Antibody mutations against ribosomal silencing factor RsfS

The target is ribosomal silencing factor RsfS from Synergistaceae: MSSVEPMGSQIRVPDGEASESLFKRYRALGIRLMDKHAKDVTFIDVRNTLGVADLFVIVTALNDVHMDALEAEAEEYLESHFDSIRREGEDSRRWRLLDAGDVVVHIFSRDARDFYRIEKIWGDSEVMTFEDPDA

The starting antibody Fv, with heavy (HC) and light (LC) chains each numbered sequentially: VH: QITLKESGPTLVKPTQTLTLTCTFSGFSLGTDGAMVSWIRQPPGKALEWLASIPNPYLKNNNPSLKSRLTVTKDTSKNQVVLTMTNMDPVDTATYYCARFDETPDGPVGFAVWGQGTLVTVSS VL: DIQMTQSPSSLSTSVGDRVTITCRASQGISNSLAWYQQKPGKAPKLLIYAASSLQSGVASRFSGSGSGTDFTFTISSLQPEDVATYFCQQYRNSIFTFGQGTKLEIK

The two are predicted to dock like this:
Amino acid sequence: MSSVEPMGSQIRVPDGEASESLFKRYRALGIRLMDKHAKDVTFIDVRNTLGVADLFVIVTALNDVHMDALEAEAEEYLESHFDSIRREGEDSRRWRLLDAGDVVVHIFSRDARDFYRIEKIWGDSEVMTFEDPDA
Amino acid sequence: QITLKESGPTLVKPTQTLTLTCTFSGFSLGTDGAMVSWIRQPPGKALEWLASIPNPYLKNNNPSLKSRLTVTKDTSKNQVVLTMTNMDPVDTATYYCARFDETPDGPVGFAVWGQGTLVTVSS
Amino acid sequence: DIQMTQSPSSLSTSVGDRVTITCRASQGISNSLAWYQQKPGKAPKLLIYAASSLQSGVASRFSGSGSGTDFTFTISSLQPEDVATYFCQQYRNSIFTFGQGTKLEIK
């Protein structure tokens, strides 16, 4: 793992480049969510399958209050790096979504994450999972 | 009131691509647990789930048919479109679109169905 | 994928009789199991969800029970309008599978 942290650049990683470069760009987002105790923080390189987004960030919240905290943290990061954010599921206890174009953050309850199996759907994509310090 | 209706050709030839449209009203697709799915039923046989699309970033295809299926949505028209390539006579079936419901307490199931459309695959 | 095995495949009984249909999942699905009724030429109708919860507008003679892998659907007193095919369906995850169905007829 490179020690160089992503700078949150607006510059898109070119298609065909190593996923590690993409993951490094957004590593700070992952660390911020981990600092808020998000579970199973996972990056998925979706450049080859969606055509418009580069990265999915998938996290699991423990409860509604935790989901609010994770949403606020992700929103703060995305608003500082992107021009606009689209939101879905703002009142949901199961699945909330923050879409900044290049980066889409998914916040799930455990049950909803298991139900939708979002990372399995993208099983051919490159994936990075952050190590859970509480494990 | 929630409604769904399937539309598209009722007869296709082997090897052709089938395109079916589900037009819905009374709800929006999103992360609130509502999603539209395609389900088919060959004459006299069991129901087979084909694909689901809860929002533009999550779609899920039946693994046994994965390479043949494309599902997309057009939220401005309240439509979900299924495309199925390389049709064969064994694909003759009634094709349904259906809404999978959730409550805050969890999934409920396919509570609302379209009327279905019979698609026959023959020369 | 989770396979659903339903039995019997067909059943013929009398008005007023108790009807029992079973469904078995190939692995644990907790209570994520629905039952549907389908009449000829019609789309399925959801009757039971979460193994035992009655869908709104469904007659109280229909019920469901079970958890894990073994599930039972019951009609307490068969009515003429209950002639149909009945399906179970698992939704433990979003890769949905259905039982093969039970065709119910009246003698």
């Amino acid at each position: 793992m490179s020690s160089v942290e992503p700078m949150g650049s607006q510059i898109r990683v070119p298609d065909g480049e190593a996923s590690e470069s993409l993951f490094k760009r957004y590593r700070a987002l992952g660390i911020r969510l981990m600092d808020k105790h998000a579970k199973d923080v996972t990056f998925i390189d979706v450049r080859n399958t969606l055509g418009v987004a580069d990265l999915f960030v998938i996290v699991t919240a423990l409860n509604d209050v935790h989901m609010d905290a994770l949403e606020a943290e992700a929103e703060e990061y995305l608003e500082s790096h992107f021009d606009s954010i689209r939101r879905e599921g703002e009142d949901s206890r199961r699945w909330r979504l923050l879409d900044a174009g290049d980066v889409v953050v998914h916040i799930f309850s455990r049950d909803a994450r298991d139900f939708y199996r979002i990372e399995k759907i993208w099983g051919d994509s490159e994936v990075m999972t952050f190590e859970d310090p509480d494990a | 009131q929630i409604t769904l209706k399937e539309s598209g050709p009722t007869l296709v030839k082997p090897t052709q691509t089938l395109t079916l449209t589900c037009t819905f009203s009374g709800f929006s697709l999103g992360t609130d647990g509502a999603m539209v799915s395609w389900i088919r039923q060959p004459p006299g046989k069991a129901l087979e789930w084909l694909a689901s699309i809860p929002n533009p970033y999550l779609k899920n295809n039946n693994p046994s048919l994965k390479s043949r299926l494309t599902v997309t949505k057009d939220t401005s028209k309240n439509q979900v479109v299924l495309t199925m390539t390389n049709m064969d006579p064994v694909d003759t079936a009634t094709y349904y679109c259906a809404r999978f419901d959730e409550t805050p307490d969890g999934p409920v199931g396919f509570a609302v169905w379209g009327q279905g459309t019979l698609v026959t695959v023959s020369s | 994928d989770i396979q659903m095995t339903q039995s019997p495949s067909s059943l013929s009984t009398s008005v007023g009789d108790r009807v029992t249909i079973t469904c078995r999942a190939s692995q644990g699905i907790s209570n994520s199991l629905a039952w549907y009724q389908q009449k000829p030429g019609k789309a399925p109708k959801l009757l039971i969800y979460a193994a035992s919860s009655l869908q709104s507008g469904v007659a109280s003679r229909f019920s469901g029970s079970g958890s894990g892998t073994d599930f039972t659907f019951t009609i307490s007193s068969l009515q003429p309008e209950d002639v149909a095919t009945y399906f179970c369906q698992q939704y433990r995850n979003s890769i949905f599978t259905f039982g093969q169905g039970t065709k119910l007829e009246i003698k």

All structures and effects on binding described here are computed, and none has been tested by experiment.

What happens with asparagine in place of HC Gly30 and leucine in place of HC Pro104? The glycine grazes target Glu88, and the proline grazes target Arg93.

Prediction: The pair is tolerated, and the starting design remains the parent, the best design so far. Asparagine brushes target Glu88 and Gly89, while leucine rests against Arg93 without evident benefit.

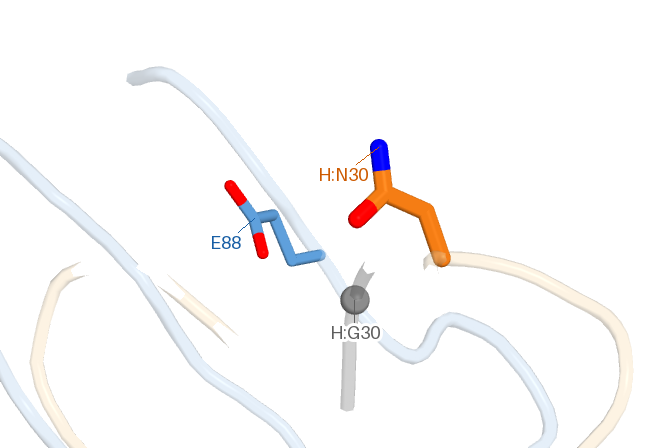
Asparagine in place of HC Gly30 near target Glu88, with the old side chain gray, the new one orange and the target blue. The close-ups each come from a single predicted structure, whose polar contacts are dashed; the description keeps to bonds found in a majority of the models.

What about histidine in place of HC Gly30, beside target Glu88, together with phenylalanine in place of HC Asn60, which contacts target Ile121?

Prediction: The round is neutral, so the parent stays. Histidine hydrogen-bonds to target Glu88 and, backbone to backbone, to Gly89. Phenylalanine meets target Tyr116 and Ile121, but HC Leu58 lets go of both, so the mutations may largely trade one contact for another.

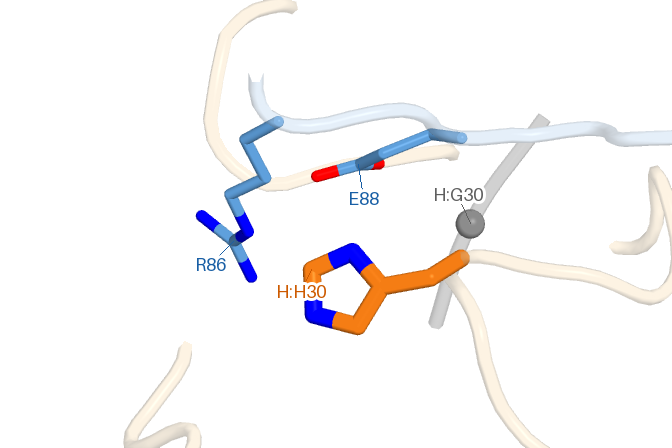
Histidine in place of HC Gly30, with target Arg86 and Glu88.

How does the design fare with leucine in place of HC Thr31 and methionine in place of LC Arg92? The old residues make only glancing contact with target Ser92 and Phe115, respectively.

Prediction: These mutations are tolerated but not kept. Leucine lies against target Glu88, Trp95, Arg96 and Leu97, while methionine stays peripheral. HC Met35 loses target Tyr116, which may offset the added packing.

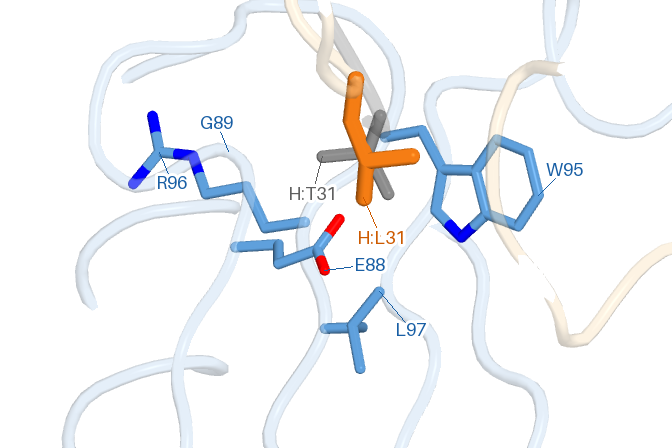
Leucine in place of HC Thr31, with target Glu88, Trp95, Arg96 and Leu97.

What does arginine in place of HC Thr31 do alone? The threonine, in the first HC binding loop, only just reaches target Ser92.

Prediction: Arginine brings a predicted gain, and this design becomes the parent. It forms salt bridges and backbone hydrogen bonds with target Glu90 and Asp91, while HC Tyr57 picks up target Leu50. A positive side chain plausibly suits this acidic loop better than leucine does.

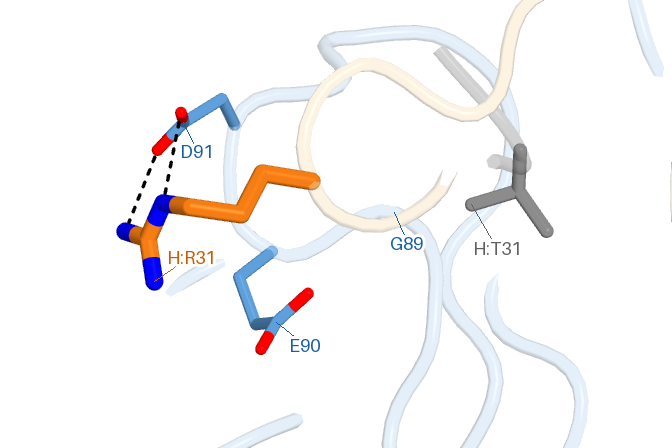
Arginine in place of HC Thr31, with target Gly89, Glu90 and Asp91 and the old binder overlaid on the new pose.

What follows from serine in place of HC Asp32 and leucine in place of LC Phe96? The aspartate skims target Gly89 and Ser92, and the phenylalanine sits against target Phe115.

Prediction: There is a large predicted gain, and both mutations pass into the parent. Serine hardly meets the target, and leucine keeps the Phe115 contact. HC Gly33 gains a backbone hydrogen bond to target Trp95, while HC Leu58 loses target Ile121. Removing a negative charge near the acidic target loop may let the HC loop settle, but neither mutation can be credited separately.

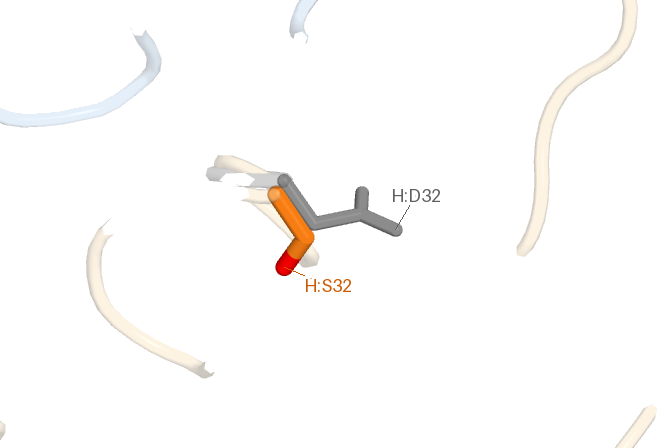
Serine in place of HC Asp32, with no target residue close enough to draw.

What if threonine now returns in place of HC Arg31? In this parent, arginine has backbone hydrogen bonds with target Glu90 and Asp91 and a salt bridge to the latter.

Prediction: The reversal is tolerated, though the parent keeps arginine. Threonine preserves the backbone bonds and makes its own hydrogen bond to target Asp91. With the previous round's mutations present, the fit of the backbone seems to matter more than the charge.

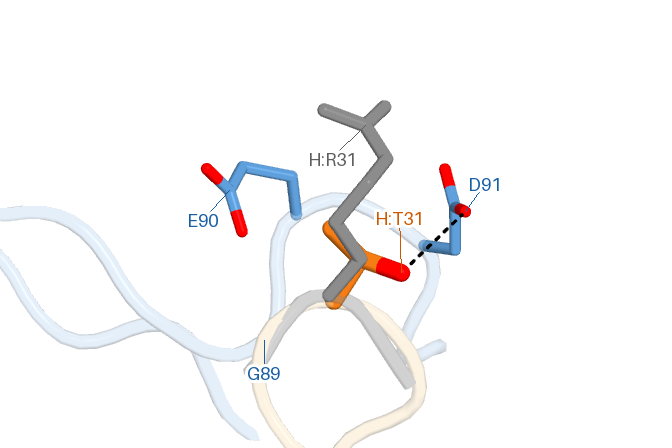
Threonine in place of HC Arg31, with target Gly89, Glu90 and Asp91.

What is the effect of arginine in place of HC Ser32 and serine in place of LC Asn93? HC Ser32 brushes target Ser92, and the asparagine leans on target Arg117.

Prediction: The pair is predicted to be very damaging and is dropped. Arginine only skirts target Gly89, Glu90 and Ser92, and the LC serine gives up Arg117. Backbone hydrogen bonds from HC Arg31 to target Asp91 and from HC Gly33 to target Trp95 disappear. A displaced HC loop, the lost LC contact or both could be responsible.

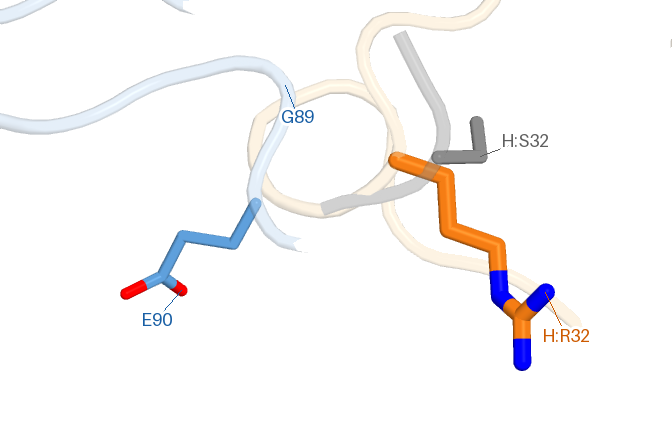
Arginine in place of HC Ser32, with target Gly89 and Glu90.

How about tryptophan in place of HC Asn55 and glutamate in place of LC Asn93? The HC asparagine contacts Trp95 and Leu97 on a target strand, and the LC one contacts target Arg117.

Prediction: A large predicted loss leaves the parent unchanged. Tryptophan keeps target Trp95 but loses Leu97, and glutamate scarcely engages Arg117 despite its opposite charge. HC Leu58 also loses target Phe108, and HC Phe100 loses target Phe115. The bulky ring may disturb nearby packing, although the glutamate could share the blame.

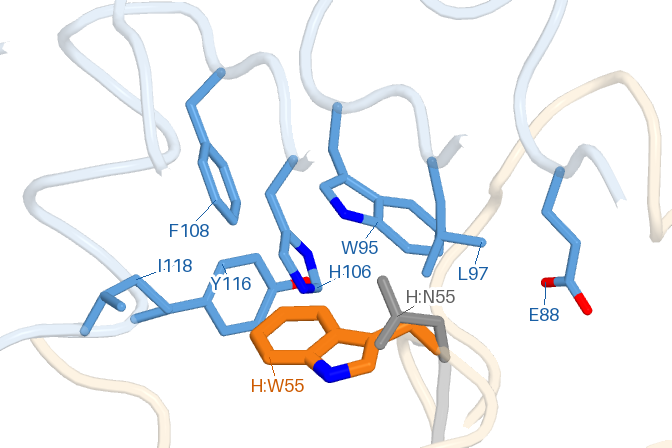
Tryptophan in place of HC Asn55, with target residues including Trp95, Leu97 and Phe108.

What comes of lysine in place of HC Leu58? This leucine, in the second HC binding loop, nestles against target Phe108, Tyr116 and Ile118.

Prediction: The mutation is strongly damaging in the model and is not kept. Lysine finds no stable contact, and the HC Gly33 bond to target Trp95 is lost, although HC Pro56 and Tyr57 make new contacts. This hydrophobic patch probably cannot repay the cost of stripping water from a charged group.

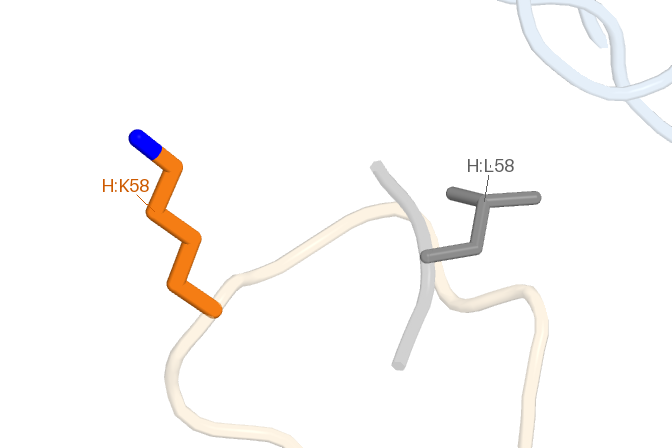
Lysine in place of HC Leu58, with the old binder overlaid on the new pose and no target residue close enough to draw.

What happens with aspartate in place of HC Pro54 and isoleucine in place of HC Phe100? The proline touches target Trp95 and Tyr116, and the phenylalanine touches target Phe115.

Prediction: Together they are tolerated, and the parent stands. Aspartate hydrogen-bonds to target Trp95 and Tyr116, whereas isoleucine makes no lasting contact and HC Met35 loses Tyr116. The new bonds may balance the lost packing.

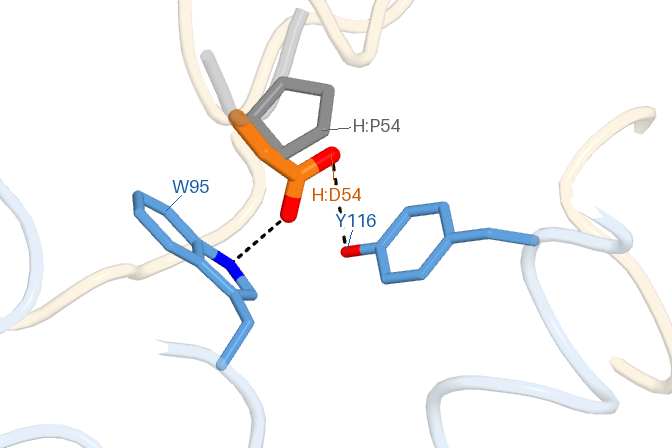
Aspartate in place of HC Pro54, with target Trp95 and Tyr116.

And what of alanine alone in place of HC Pro54, which lies against target Trp95 and Tyr116?

Prediction: Alanine is predicted to be advantageous and joins the parent. It touches the same aromatic residues, while HC Pro104 loses its packing with target Arg93. The contacts do not explain the gain, though removing the proline ring may relax the backbone.

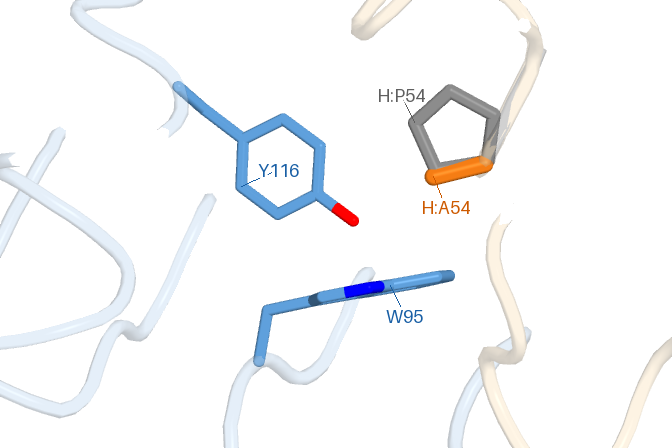
Alanine in place of HC Pro54, with target Trp95 and Tyr116.

How does the parent respond to tryptophan in place of HC Gly33 and phenylalanine in place of LC Tyr91? The glycine has its backbone hydrogen bond to target Trp95, and the tyrosine grazes target Phe115.

Prediction: The predicted loss is large, and neither mutation is kept. Tryptophan presses on target Trp95 and Tyr116, but the backbone bond goes and HC Ala54 loses both residues. The LC contact looks unchanged, so crowding by tryptophan is the likelier cause, though it is not tested alone.

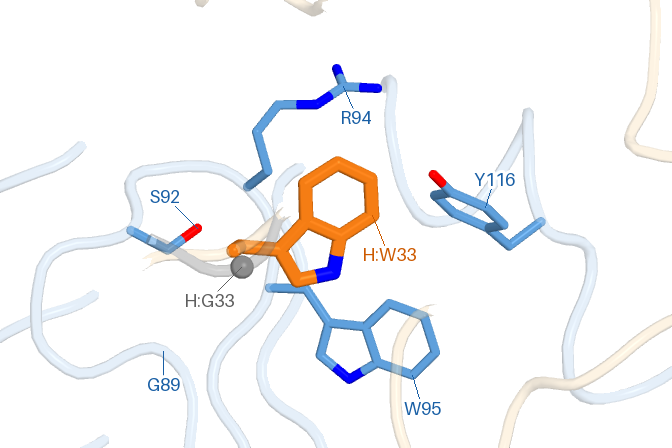
Tryptophan in place of HC Gly33, with target residues including Arg94, Trp95 and Tyr116.

What does tyrosine do in place of HC Asn55, the neighbor of target Trp95 and Leu97?

Prediction: This mutation gives a large predicted loss, so asparagine stays. Tyrosine retains both contacts and adds target Glu88, yet HC Gly33 loses its bond to target Trp95 and HC Leu58 loses target Phe108. The Phe108 contact also vanishes in the round with tryptophan here, suggesting that large rings push neighboring residues out of position.

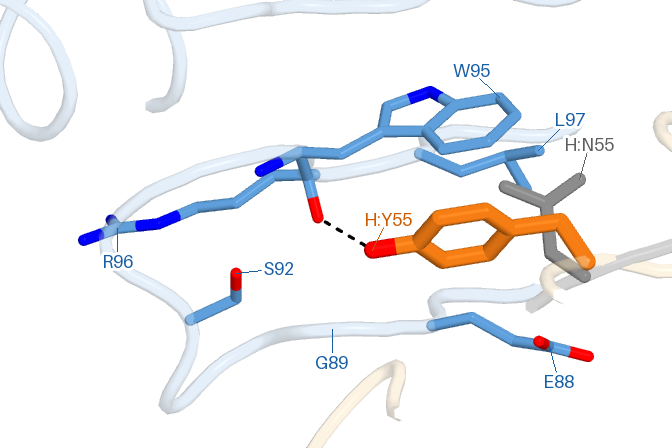
Tyrosine in place of HC Asn55, with target residues including Glu88, Trp95 and Leu97.

What changes with valine in place of LC Ile95, which lightly touches target Arg117?

Prediction: Valine is neutral, and the parent is retained. It touches Arg117 just as lightly, and HC Pro104 regains target Arg93. This LC position probably lies too near the edge for a small trim to matter.

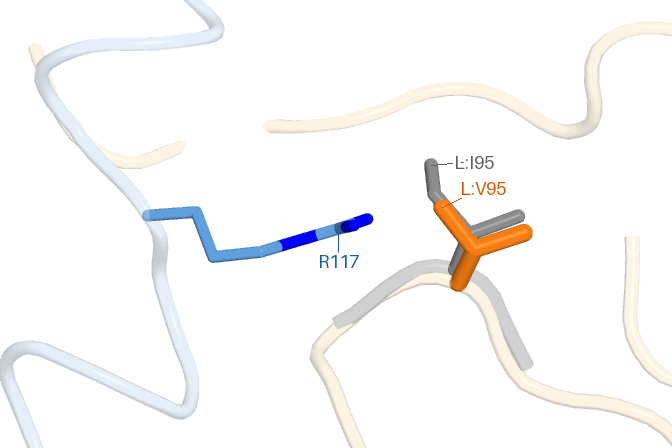
Valine in place of LC Ile95, with target Arg117.

Which design comes out best? It carries HC Arg31, HC Ser32, HC Ala54 and LC Leu96, which together give a large predicted gain over the start, with a confidently modeled interface.

Its sequence is: VH: QITLKESGPTLVKPTQTLTLTCTFSGFSLGRSGAMVSWIRQPPGKALEWLASIANPYLKNNNPSLKSRLTVTKDTSKNQVVLTMTNMDPVDTATYYCARFDETPDGPVGFAVWGQGTLVTVSS VL: DIQMTQSPSSLSTSVGDRVTITCRASQGISNSLAWYQQKPGKAPKLLIYAASSLQSGVASRFSGSGSGTDFTFTISSLQPEDVATYFCQQYRNSILTFGQGTKLEIK

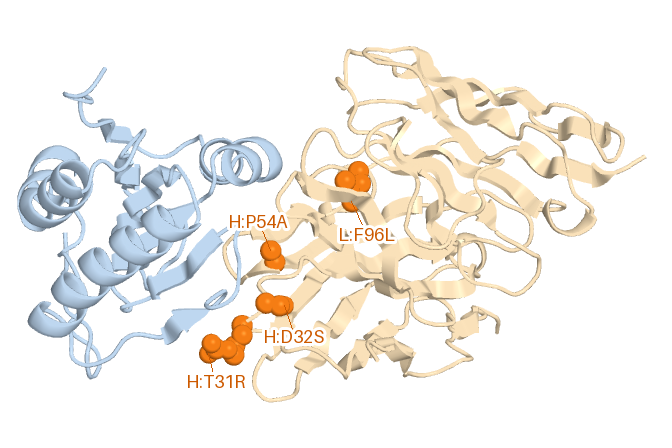
The final complex, with the target pale blue, the binder pale orange and side chains that differ from the start as orange spheres.

What does this target want from a binder? The predictions favor close packing around target Trp95, Phe115 and Tyr116. That means a compact HC Ala54, a modestly sized HC Asn55, a hydrophobic HC Leu58, and HC Gly33 with its backbone bond to Trp95. HC Met35, HC Phe100 and LC Ser94 surround target Phe115, and LC Asn93 hydrogen-bonds to target Arg117. The aromatic HC Tyr57, never mutated here, lies across the target's strands and hydrogen-bonds to Asp99.

Along the target loop from Gly89 to Asp91, the predictions favor backbone hydrogen bonds from HC positions 30 and 31. Arginine or threonine serves at HC 31 once HC Ser32 and LC Leu96 are present. They disfavor lysine at HC 58 and tyrosine at HC 55. On the weaker evidence of paired mutations, they also disfavor tryptophan at HC 33 or 55, arginine at HC 32, and serine or glutamate at LC 93. Added bulk tends to bring no predicted benefit when it displaces existing contacts.